The target is an IS4 family transposase from Pseudomonadota.

Target sequence: MLKEGCRVEQLQLADTERLQTALALYMVIAWRINRLMRLGRTLPDLPADLVFEPDEWRAAFILNKKPIPRQVPPFNTVLRLIAQRGGFLARKHDGEPGAKTIWLGLQEIAVFVEGARYARYARYARQLN

Starting binder sequence: DKFDEEQGEEMAEIMEMLIEFAEENGFSPKIIDVLRKAKELQEDKSLTLEEYDRGFDKLMDEFFRLMKEAREEQ

The predicted pose of the binder on its target:
């Protein structure tokens, strides 16, 4: 009786905290996506490392099965690769990626980067630069 | 600019999804009002990047303040 009551209350609190955390995360992601889209429109040639962490922009190349460049690539090159993970087709008439493809692409990048950090690949990925 | 118009519409759709998520999960009307203001900010095509960042920073500050108040009342 007491054991079940405590577990139910803990589960309810954890669900509330997870929902609040999820909403906060989605707000930050939405903010980042709009910034990325506005930046890509105005300054597409910025070096990618001014906008993305090294693990992020390298992951964009790895997940698209492209060799990681030796020089820091342009920001817009990385943004388009991220969006391709979210379904951006990158055809010649598709223009720049939209918010939905960037959103989905950023989620795949984040999963990949966290996986590489937990596995021994995090050290290995840094040495490949 | 057609790209600017499409960008605003896609961001508005994302914000509407977040508003629906918050409504379905019982978030307070004050939090939902912040999300609606954020949607308006996302839709405002006249903003520079700096104006957008400042506006969103203010809304995120209010959002976190409201979340903290909600936790303290529990």
């Amino acid at each position: 009786m007491l054991k079940e009551g405590c577990r139910v209350e803990q589960l309810q609190l954890a669900d509330t905290e997870r929902l609040q955390t999820a909403l906060a995360l989605y707000m930050v992601i939405a903010w980042r996506i709009n910034r990325l889209m506005r930046l890509g429109r105005t300054l597409p040639d910025l070096p990618a490392d001014l906008v993305f962490e090294p693990d992020e922009w390298r992951a964009a190349f790895i997940l698209n099965k492209k060799p990681i460049p030796r020089q820091v690539p342009p920001f817009n090159t990385v943004l388009r690769l991220i969006a391709q993970r979210g379904g951006f087709l990158a055809r010649k008439h598709d223009g720049e990626p939209g918010a939905k493809t960037i959103w989905l692409g950023l989620q795949e990048i984040a999963v990949f980067v966290e996986g590489a950090r937990y596995a021994r690949y995090a050290r290995y990925a840094r040495q490949l630069n | 600019d057609k790209f600017d118009e499409e960008q605003g519409e896609e961001m508005a759709e994302i914000m509407e999804m977040l508003i629906e998520f918050a409504e379905e999960n019982g978030f307070s009307p004050k939090i939902i009002d912040v999300l609606r203001k954020a949607k308006e900010l996302q839709e405002d095509k006249s903003l520079t990047l700096e104006e957008y960042d400042r506006g969103f920073d203010k809304l995120m500050d209010e959002f976190f303040r409201l979340m903290k108040e909600a936790r303290e009342e529990q």

Every structure and every effect on binding described here comes from computation rather than experiment.

The first step, Asp53Phe in the binder's third helix, is computed to be favorable and is kept. The aspartate forms a hydrogen bond with target Trp31 and a salt bridge with target Arg35. Phenylalanine gives up both but still lies against Arg35, while binder Met15 and Met60 gain contacts with target Met27 and Val28, respectively. Added nonpolar packing may outweigh the lost polar bonds.

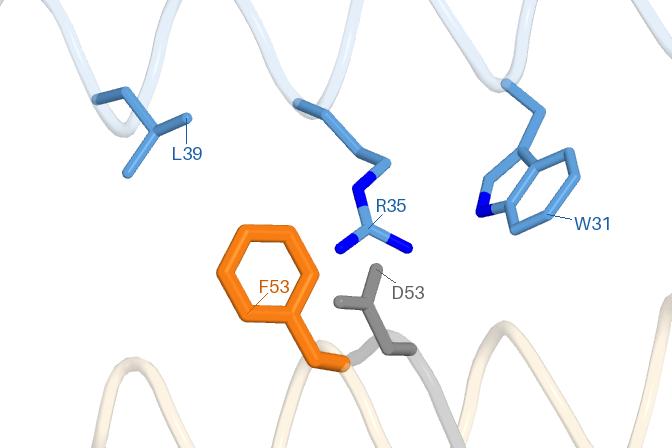
Asp53Phe beside target Trp31, Arg35 and Leu39, with the old side chain in gray, the new one in orange and target residues in blue. Dashes in these pictures mark polar contacts in a single prediction; the text follows the consensus of the predictions, so the two can differ.

With Asp4Pro and Gln7Pro in the N-terminal loop and Leu18Phe in the first helix, the modelled interaction gets stronger, and all three are carried forward. Phe18 keeps the leucine's contacts with target Tyr26 and Met27 and extends to Leu23 and Ala30, a hydrophobic surface suited to a broad ring. Pro7 reaches target Arg38 and Arg41 as well as Met37, whereas position 4 has no lasting contact before or after. No single replacement can be given the credit.

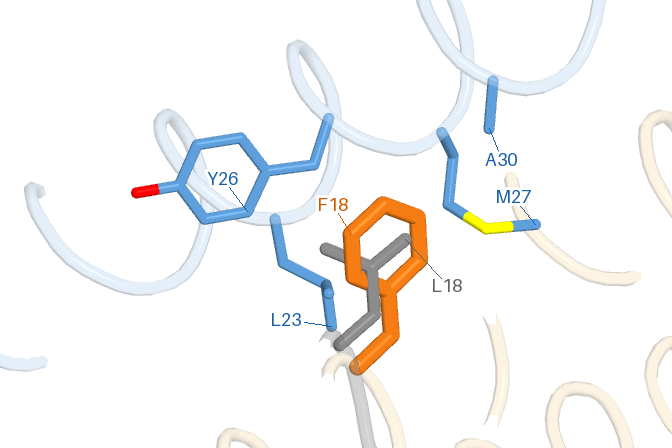
Leu18Phe with target Leu23, Tyr26, Met27 and Ala30.

Phe27Met, in the loop after the first helix, and Ala70His, in the third helix, together rank far lower than the best design so far. Met27 of the binder meets the same target residues as the ring did, Leu19, Gln20 and Leu23, and His70 adds a hydrogen bond to that glutamine. Although binder Phe56 loses target Asn34, the contacts do not explain so large a drop.

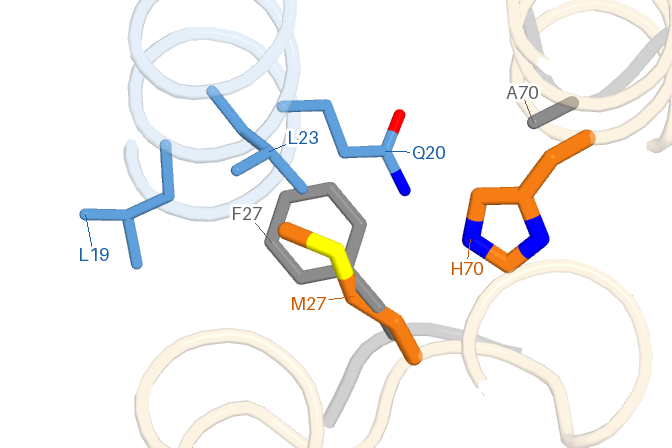
Phe27Met and Ala70His with target Leu19, Gln20 and Leu23.

Leu49Ser and Arg54Asp, both in the third helix, give a better predicted binder, which becomes the best design so far. Serine gives up the leucine's contact with target Arg38, but Asp54 forms a salt bridge to that residue where Arg54 had no stable partner. A negative charge plausibly suits this neighborhood better than a positive one, though the two replacements are not tested apart. Binder Glu13 also gains a salt bridge to target Lys100.

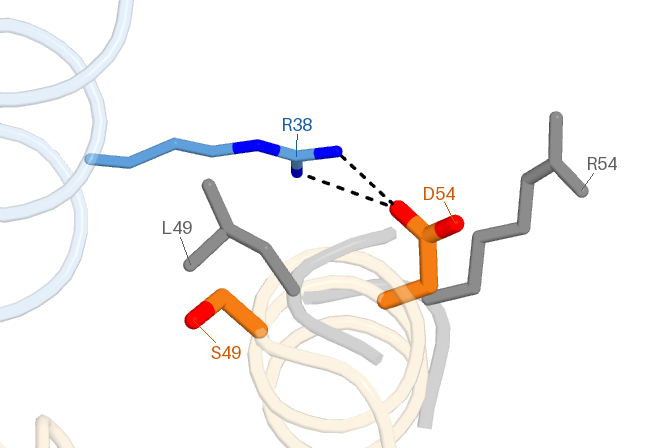
Leu49Ser and Arg54Asp near target Arg38, with the old binder laid onto the new pose.

Phe3Leu in the N-terminal loop and Glu10Asp in the first helix leave the ranking about the same and are not adopted. Leu3 loses the ring's contacts with target His93 and Asp94. The shorter Asp10 still sits against target Gly98, Ala99 and Lys100, keeping the hydrogen bond to the backbone of Lys100 but not that to Ala99. A new salt bridge from binder Asp57 to target Arg35 may offset the losses.

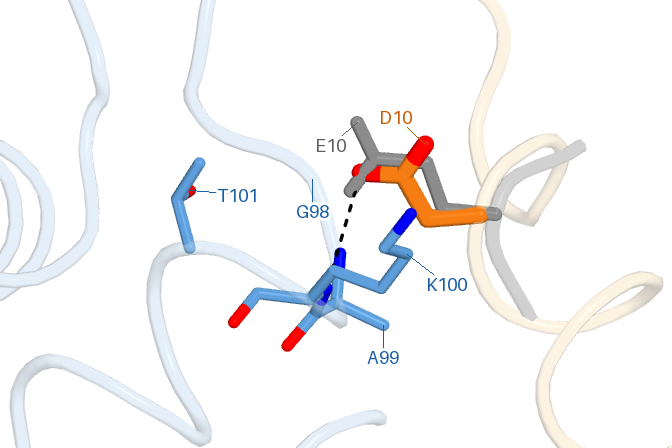
Glu10Asp with target Gly98, Ala99, Lys100 and Thr101.

The next step combines Phe63Gln, Phe64Trp and Arg71Met in the third helix and is computed to be very unfavorable. In the best design so far, Phe63 rests on target Leu23 and Met27, Phe64 covers target Ala24, Met27, Val28 and Trp31, and Arg71 only grazes the surface. The variant cannot be placed reliably, so its contacts are unknown. A polar amide and a bulkier ring may both fit this hydrophobic patch badly.

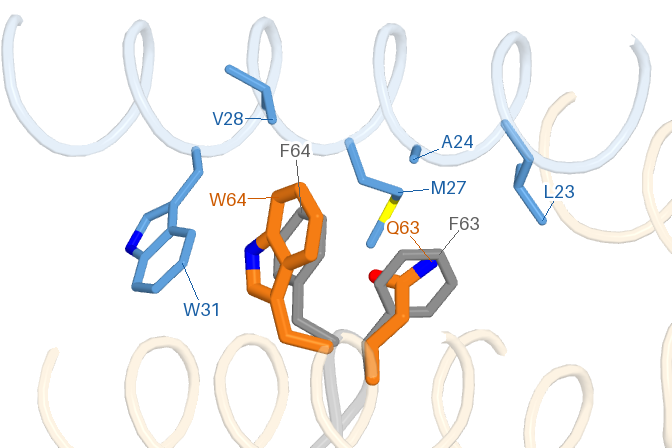
Phe64Trp and Phe63Gln with target Leu23, Ala24, Met27, Val28 and Trp31, the variant laid onto the earlier design's pose.

Met11Ala in the first helix and Met67Leu in the third make a much poorer predicted binder. Met11 spans target Ala30 and Ala99, whereas alanine scarcely reaches Ala99, and the nearby bonds from binder Glu10 and Glu13 to target Lys100 disappear. Leu67 keeps target Gln20 and adds Ala24. The losses cluster around position 11, which suggests, without proving, that the shortened side chain is the costly change.

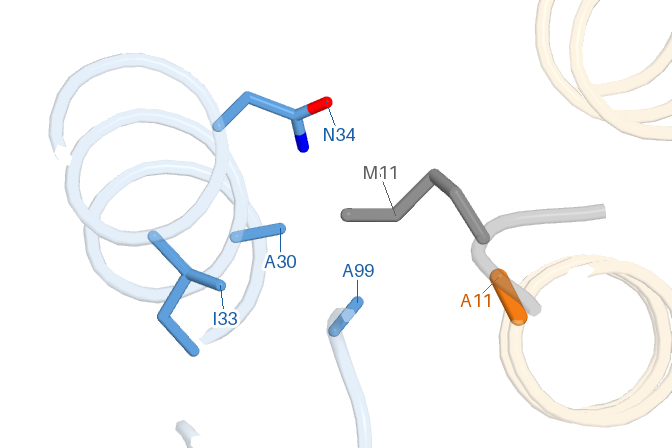
Met11Ala with target Ala30, Ile33, Asn34 and Ala99.

Met11Tyr, paired with Phe56Tyr in the third helix, ranks far lower. No trustworthy arrangement of the complex emerges. A rigid ring may not fit where the flexible methionine lies between target Ala30 and Ala99. Alternatively, the added hydroxyl at position 56 may disturb the packing against target Trp31 and Asn34.

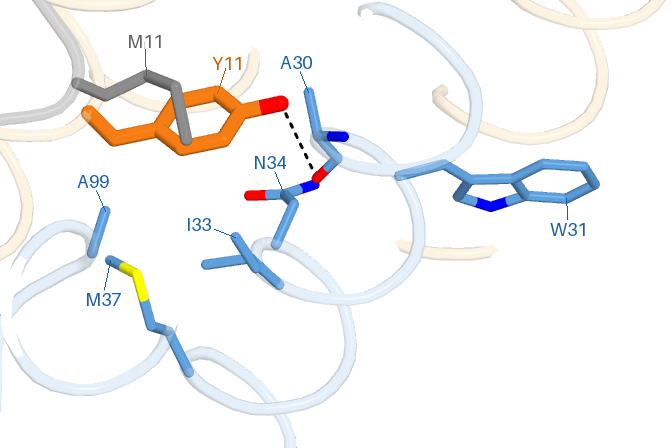
Met11Tyr with target Ala30, Trp31, Ile33, Asn34, Met37 and Ala99.

With Met15Lys and Phe18Tyr in the first helix and Glu50Ala in the third, the modelled interaction gets much weaker. The variant's placement is too uncertain to give contacts, but the old ones suggest several costs. Met15 and Phe18 both touch target Met27, so their replacements would bring a charge and a hydroxyl to a nonpolar surface. Alanine also cannot make the salt bridge from Glu50 to target Arg38.

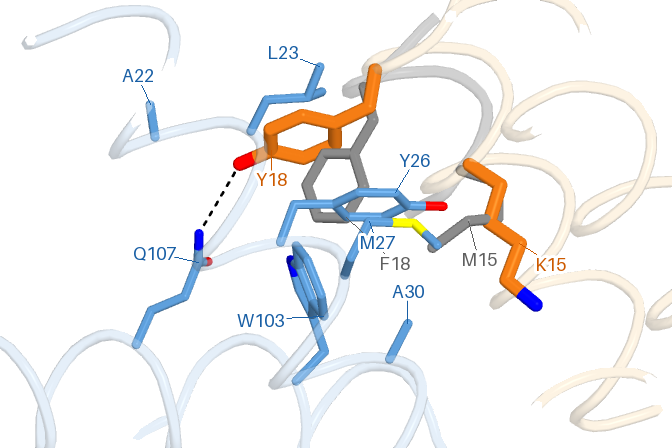
Phe18Tyr and Met15Lys with target residues including Leu23, Tyr26, Met27, Ala30 and Trp103.

Glu6Ala in the N-terminal loop, with Phe53Ile and Phe63Trp in the third helix, is computed to be very unfavorable. Again there is no dependable model of the complex. Glu6 has no regular contact to lose, but Phe53 by now lies against target Asn34, Met37 and Arg38, and Phe63 against target Leu23 and Met27. Reshaping one or both of these side chains is the likelier cause, even though both stay hydrophobic.

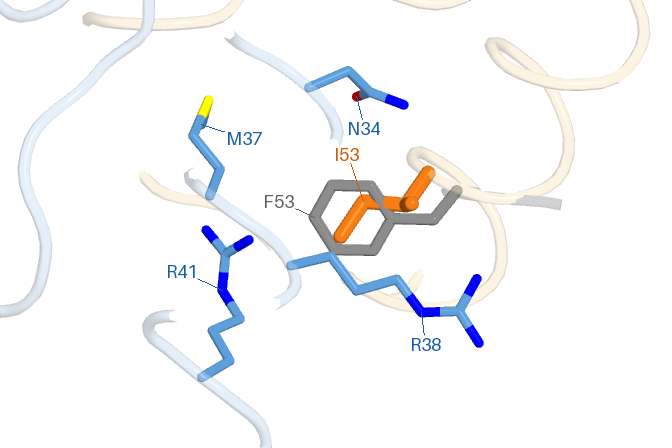
Phe53Ile with target Asn34, Met37, Arg38 and Arg41.

Phe3Leu on its own is computed to be about neutral, and the phenylalanine stays. As before, leucine loses the contacts with target His93 and Asp94. With the replacement isolated, it appears that these contacts contribute little at this stage.

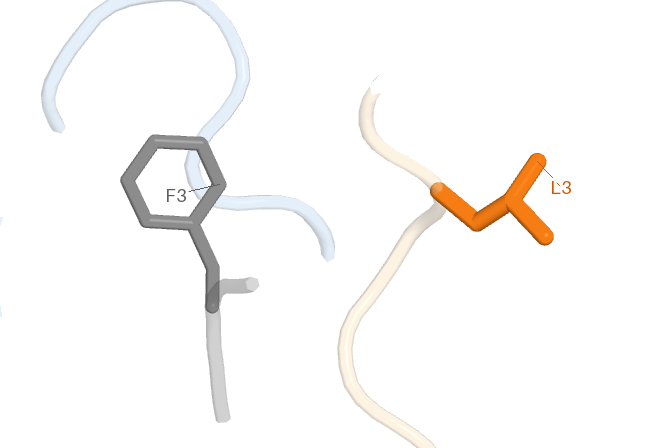
Phe3Leu, with the old binder laid onto the new pose and no target residue close enough to be drawn.

Ile14Met and Phe18Tyr, a turn apart in the first helix, yield a far poorer predicted binder. Ile14 sits against target Ala99 and Trp103, while Met14 only brushes Ile33 and Ala99. Tyr18 gains a hydrogen bond to the backbone of target Tyr26 but loses Leu23 and Trp103. Neither position now packs against the target tryptophan, and the new hydrogen bond seems a poor exchange for that nonpolar contact.

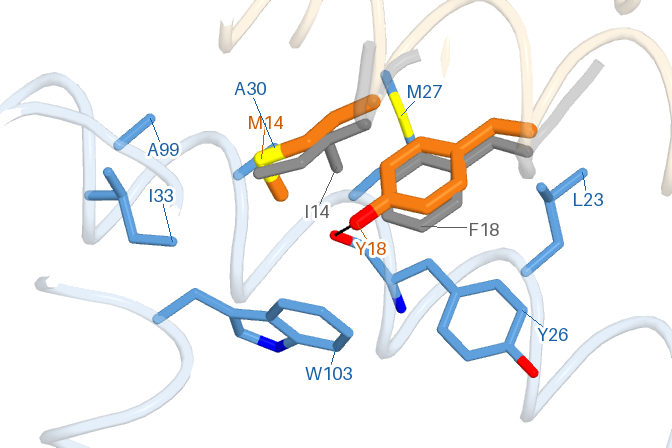
Phe18Tyr and Ile14Met with target residues including Leu23, Tyr26, Met27, Ala99 and Trp103.

The design carrying Met15Trp in the first helix and Phe64Tyr in the third ranks far lower. Trp15 keeps target Met27 and adds Ala30, but its binder neighbor Phe18 loses target Leu23 and Met27, perhaps through crowding. Tyr64 has no lasting hold on the patch formed by target Ala24, Met27, Val28 and Trp31, where a hydroxyl could be costly to bury. Either replacement might account for the result.

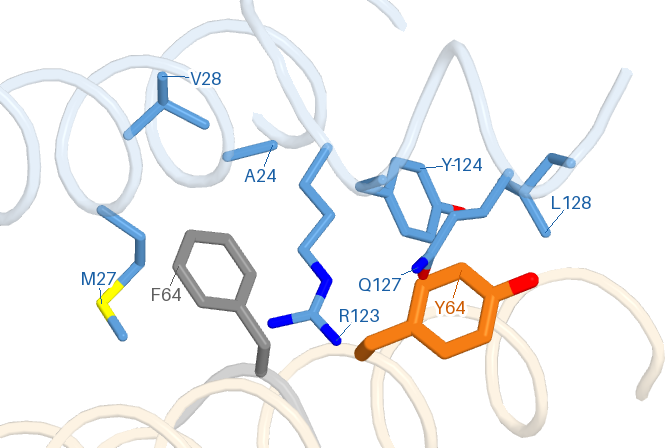
Phe64Tyr with target residues including Ala24, Met27, Val28 and Tyr124.

Phe63Leu alone, in the third helix, makes the modelled interaction much weaker. Leucine retains target Met27 but no longer reaches Leu23, and binder Phe64 loses its own contact with Met27. Farther away, the salt bridge from binder Glu13 to target Lys100 also goes. Hydrophobic character alone appears insufficient at position 63, where the size and flat shape of the ring probably matter.

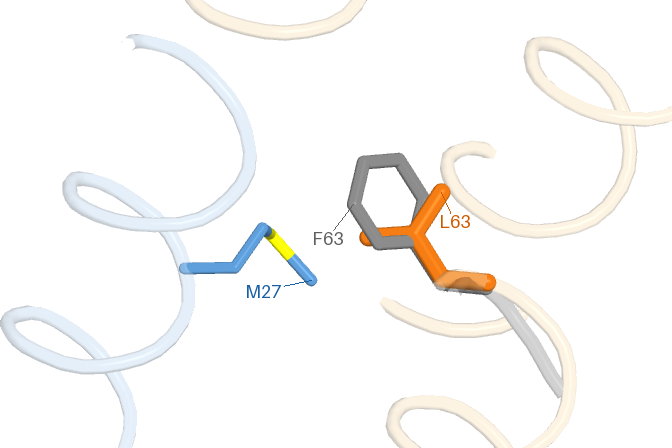
Phe63Leu beside target Met27, with the old binder laid onto the new pose.

Another single replacement in the third helix, Phe53Asn, is computed to be very unfavorable. The ring covers target Asn34, Met37 and Arg38, whereas asparagine makes only glancing contact with Asn34 and Arg38. Binder Glu10 and Met11 also lose contacts with target Lys100 and Ala99, respectively. Together with the first step, this suggests that a large nonpolar surface serves position 53 better than a small polar group.

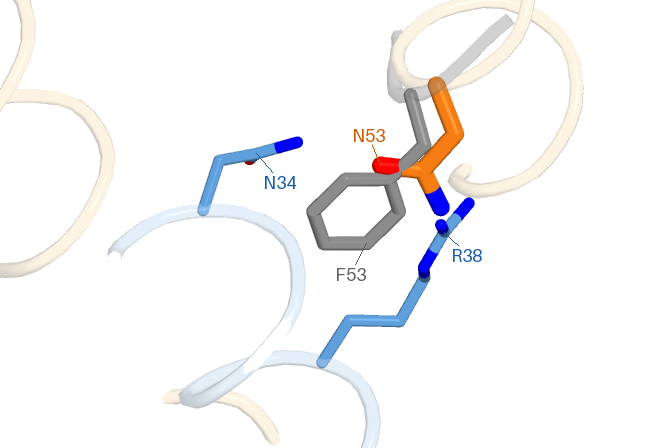
Phe53Asn near target Asn34 and Arg38, with the old binder laid onto the new pose.

Tyr52Thr and Met60Tyr, both in the third helix, rank about level with the best design so far and are not kept. Threonine loses the tyrosine's hydrogen bond and packing with target Asn34, while Tyr60 takes over the methionine's contacts with target Met27 and Trp31. Both positions may be tolerant, or gains such as a salt bridge from binder Asp57 to target Arg35 may hide a loss.

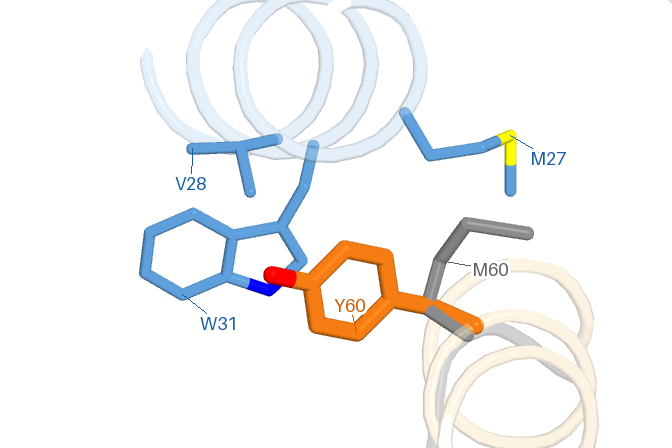
Met60Tyr with target Met27, Val28 and Trp31.

Phe53Tyr in the third helix and Gln74Asn at the C terminus give a poorer predicted binder. Tyr53 keeps target Asn34 and Arg38 but loses the nonpolar Met37. Asn74, shorter by a methylene group, no longer forms the hydrogen bond to target Gln20. Each conservative replacement thus removes an interaction, and their shares of the cost cannot be separated.

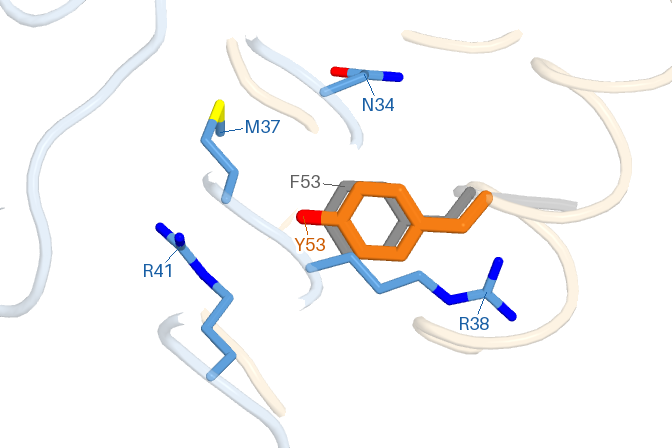
Phe53Tyr with target Asn34, Met37, Arg38 and Arg41.

With Glu6Lys in the N-terminal loop and Glu50Asp in the third helix, the design ranks higher, and both are carried forward. Position 6 has no consistent target contact in either form, and Asp50 preserves the salt bridge to target Arg38, so the direct contacts do not explain the gain. The loop may settle better, since binder Phe3 picks up target Gly40 and Glu96, and binder Glu5 meets target Arg41. Some contacts lapse, including the salt bridge from binder Asp54 to Arg38.

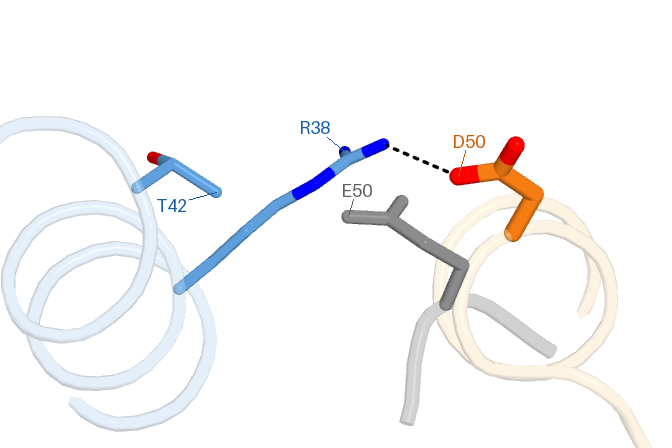
Glu50Asp with target Arg38 and Thr42.

Lys2Leu in the N-terminal loop and Arg71Ser in the third helix are computed to be unfavorable. Leucine loses the lysine's faint contact with target Glu96, and position 71 only skims target Gln20 with either side chain. The cost may be indirect, as binder Phe3 loses target Gly40, binder Glu5 loses target Arg41, and binder Gln74 loses its hydrogen bond to Gln20.

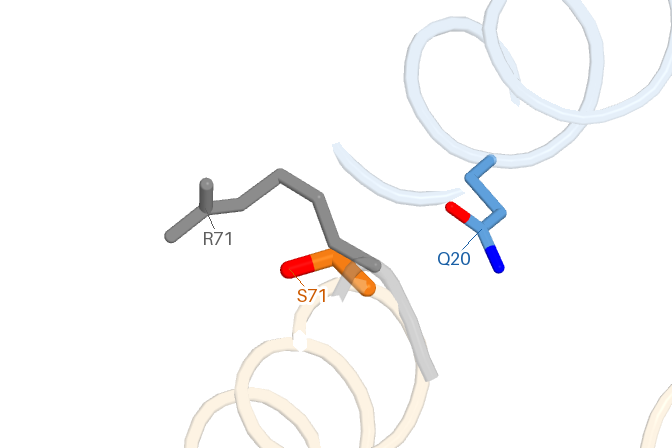
Arg71Ser beside target Gln20.

The best design overall carries Asp4Pro, Glu6Lys, Gln7Pro, Leu18Phe, Leu49Ser, Glu50Asp, Asp53Phe and Arg54Asp. It ranks far higher than the starting design, and its interface is predicted with confidence.

Final binder sequence: DKFPEKPGEEMAEIMEMFIEFAEENGFSPKIIDVLRKAKELQEDKSLTSDEYFDGFDKLMDEFFRLMKEAREEQ

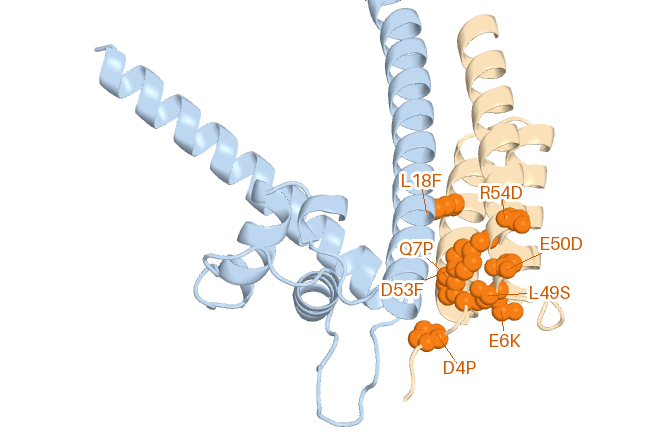
The whole final complex, with the target in pale blue, the binder in pale orange and side chains that differ from the start as orange spheres.

The predictions favor a binder that covers the target's helical face from Leu19 to Arg38 with closely fitted nonpolar side chains from its first and third helices. The clearest preferences, each supported by a single replacement, are for binder Phe53 against target Asn34 and Arg38, and binder Phe63 against target Leu23 and Met27. Combined replacements also support keeping Phe18, Phe27 and Phe64 on this face, with Met11 and Ile14 reaching toward target Ala99 and, for Ile14, Trp103.

Around this core, the favored designs place acidic side chains near the target's positive charges, at binder position 50 or 54 for Arg38 and position 13 for Lys100. An acid at position 10 bonds to the target backbone at Lys100, and Gln74 bonds to target Gln20. Binder positions 3, 52 and 60 appear more forgiving, within the replacements tried. The predictions argue against shrinking the core side chains or making them polar, and every variant with tyrosine or tryptophan in place of a core phenylalanine ranks lower, although each also carries other changes.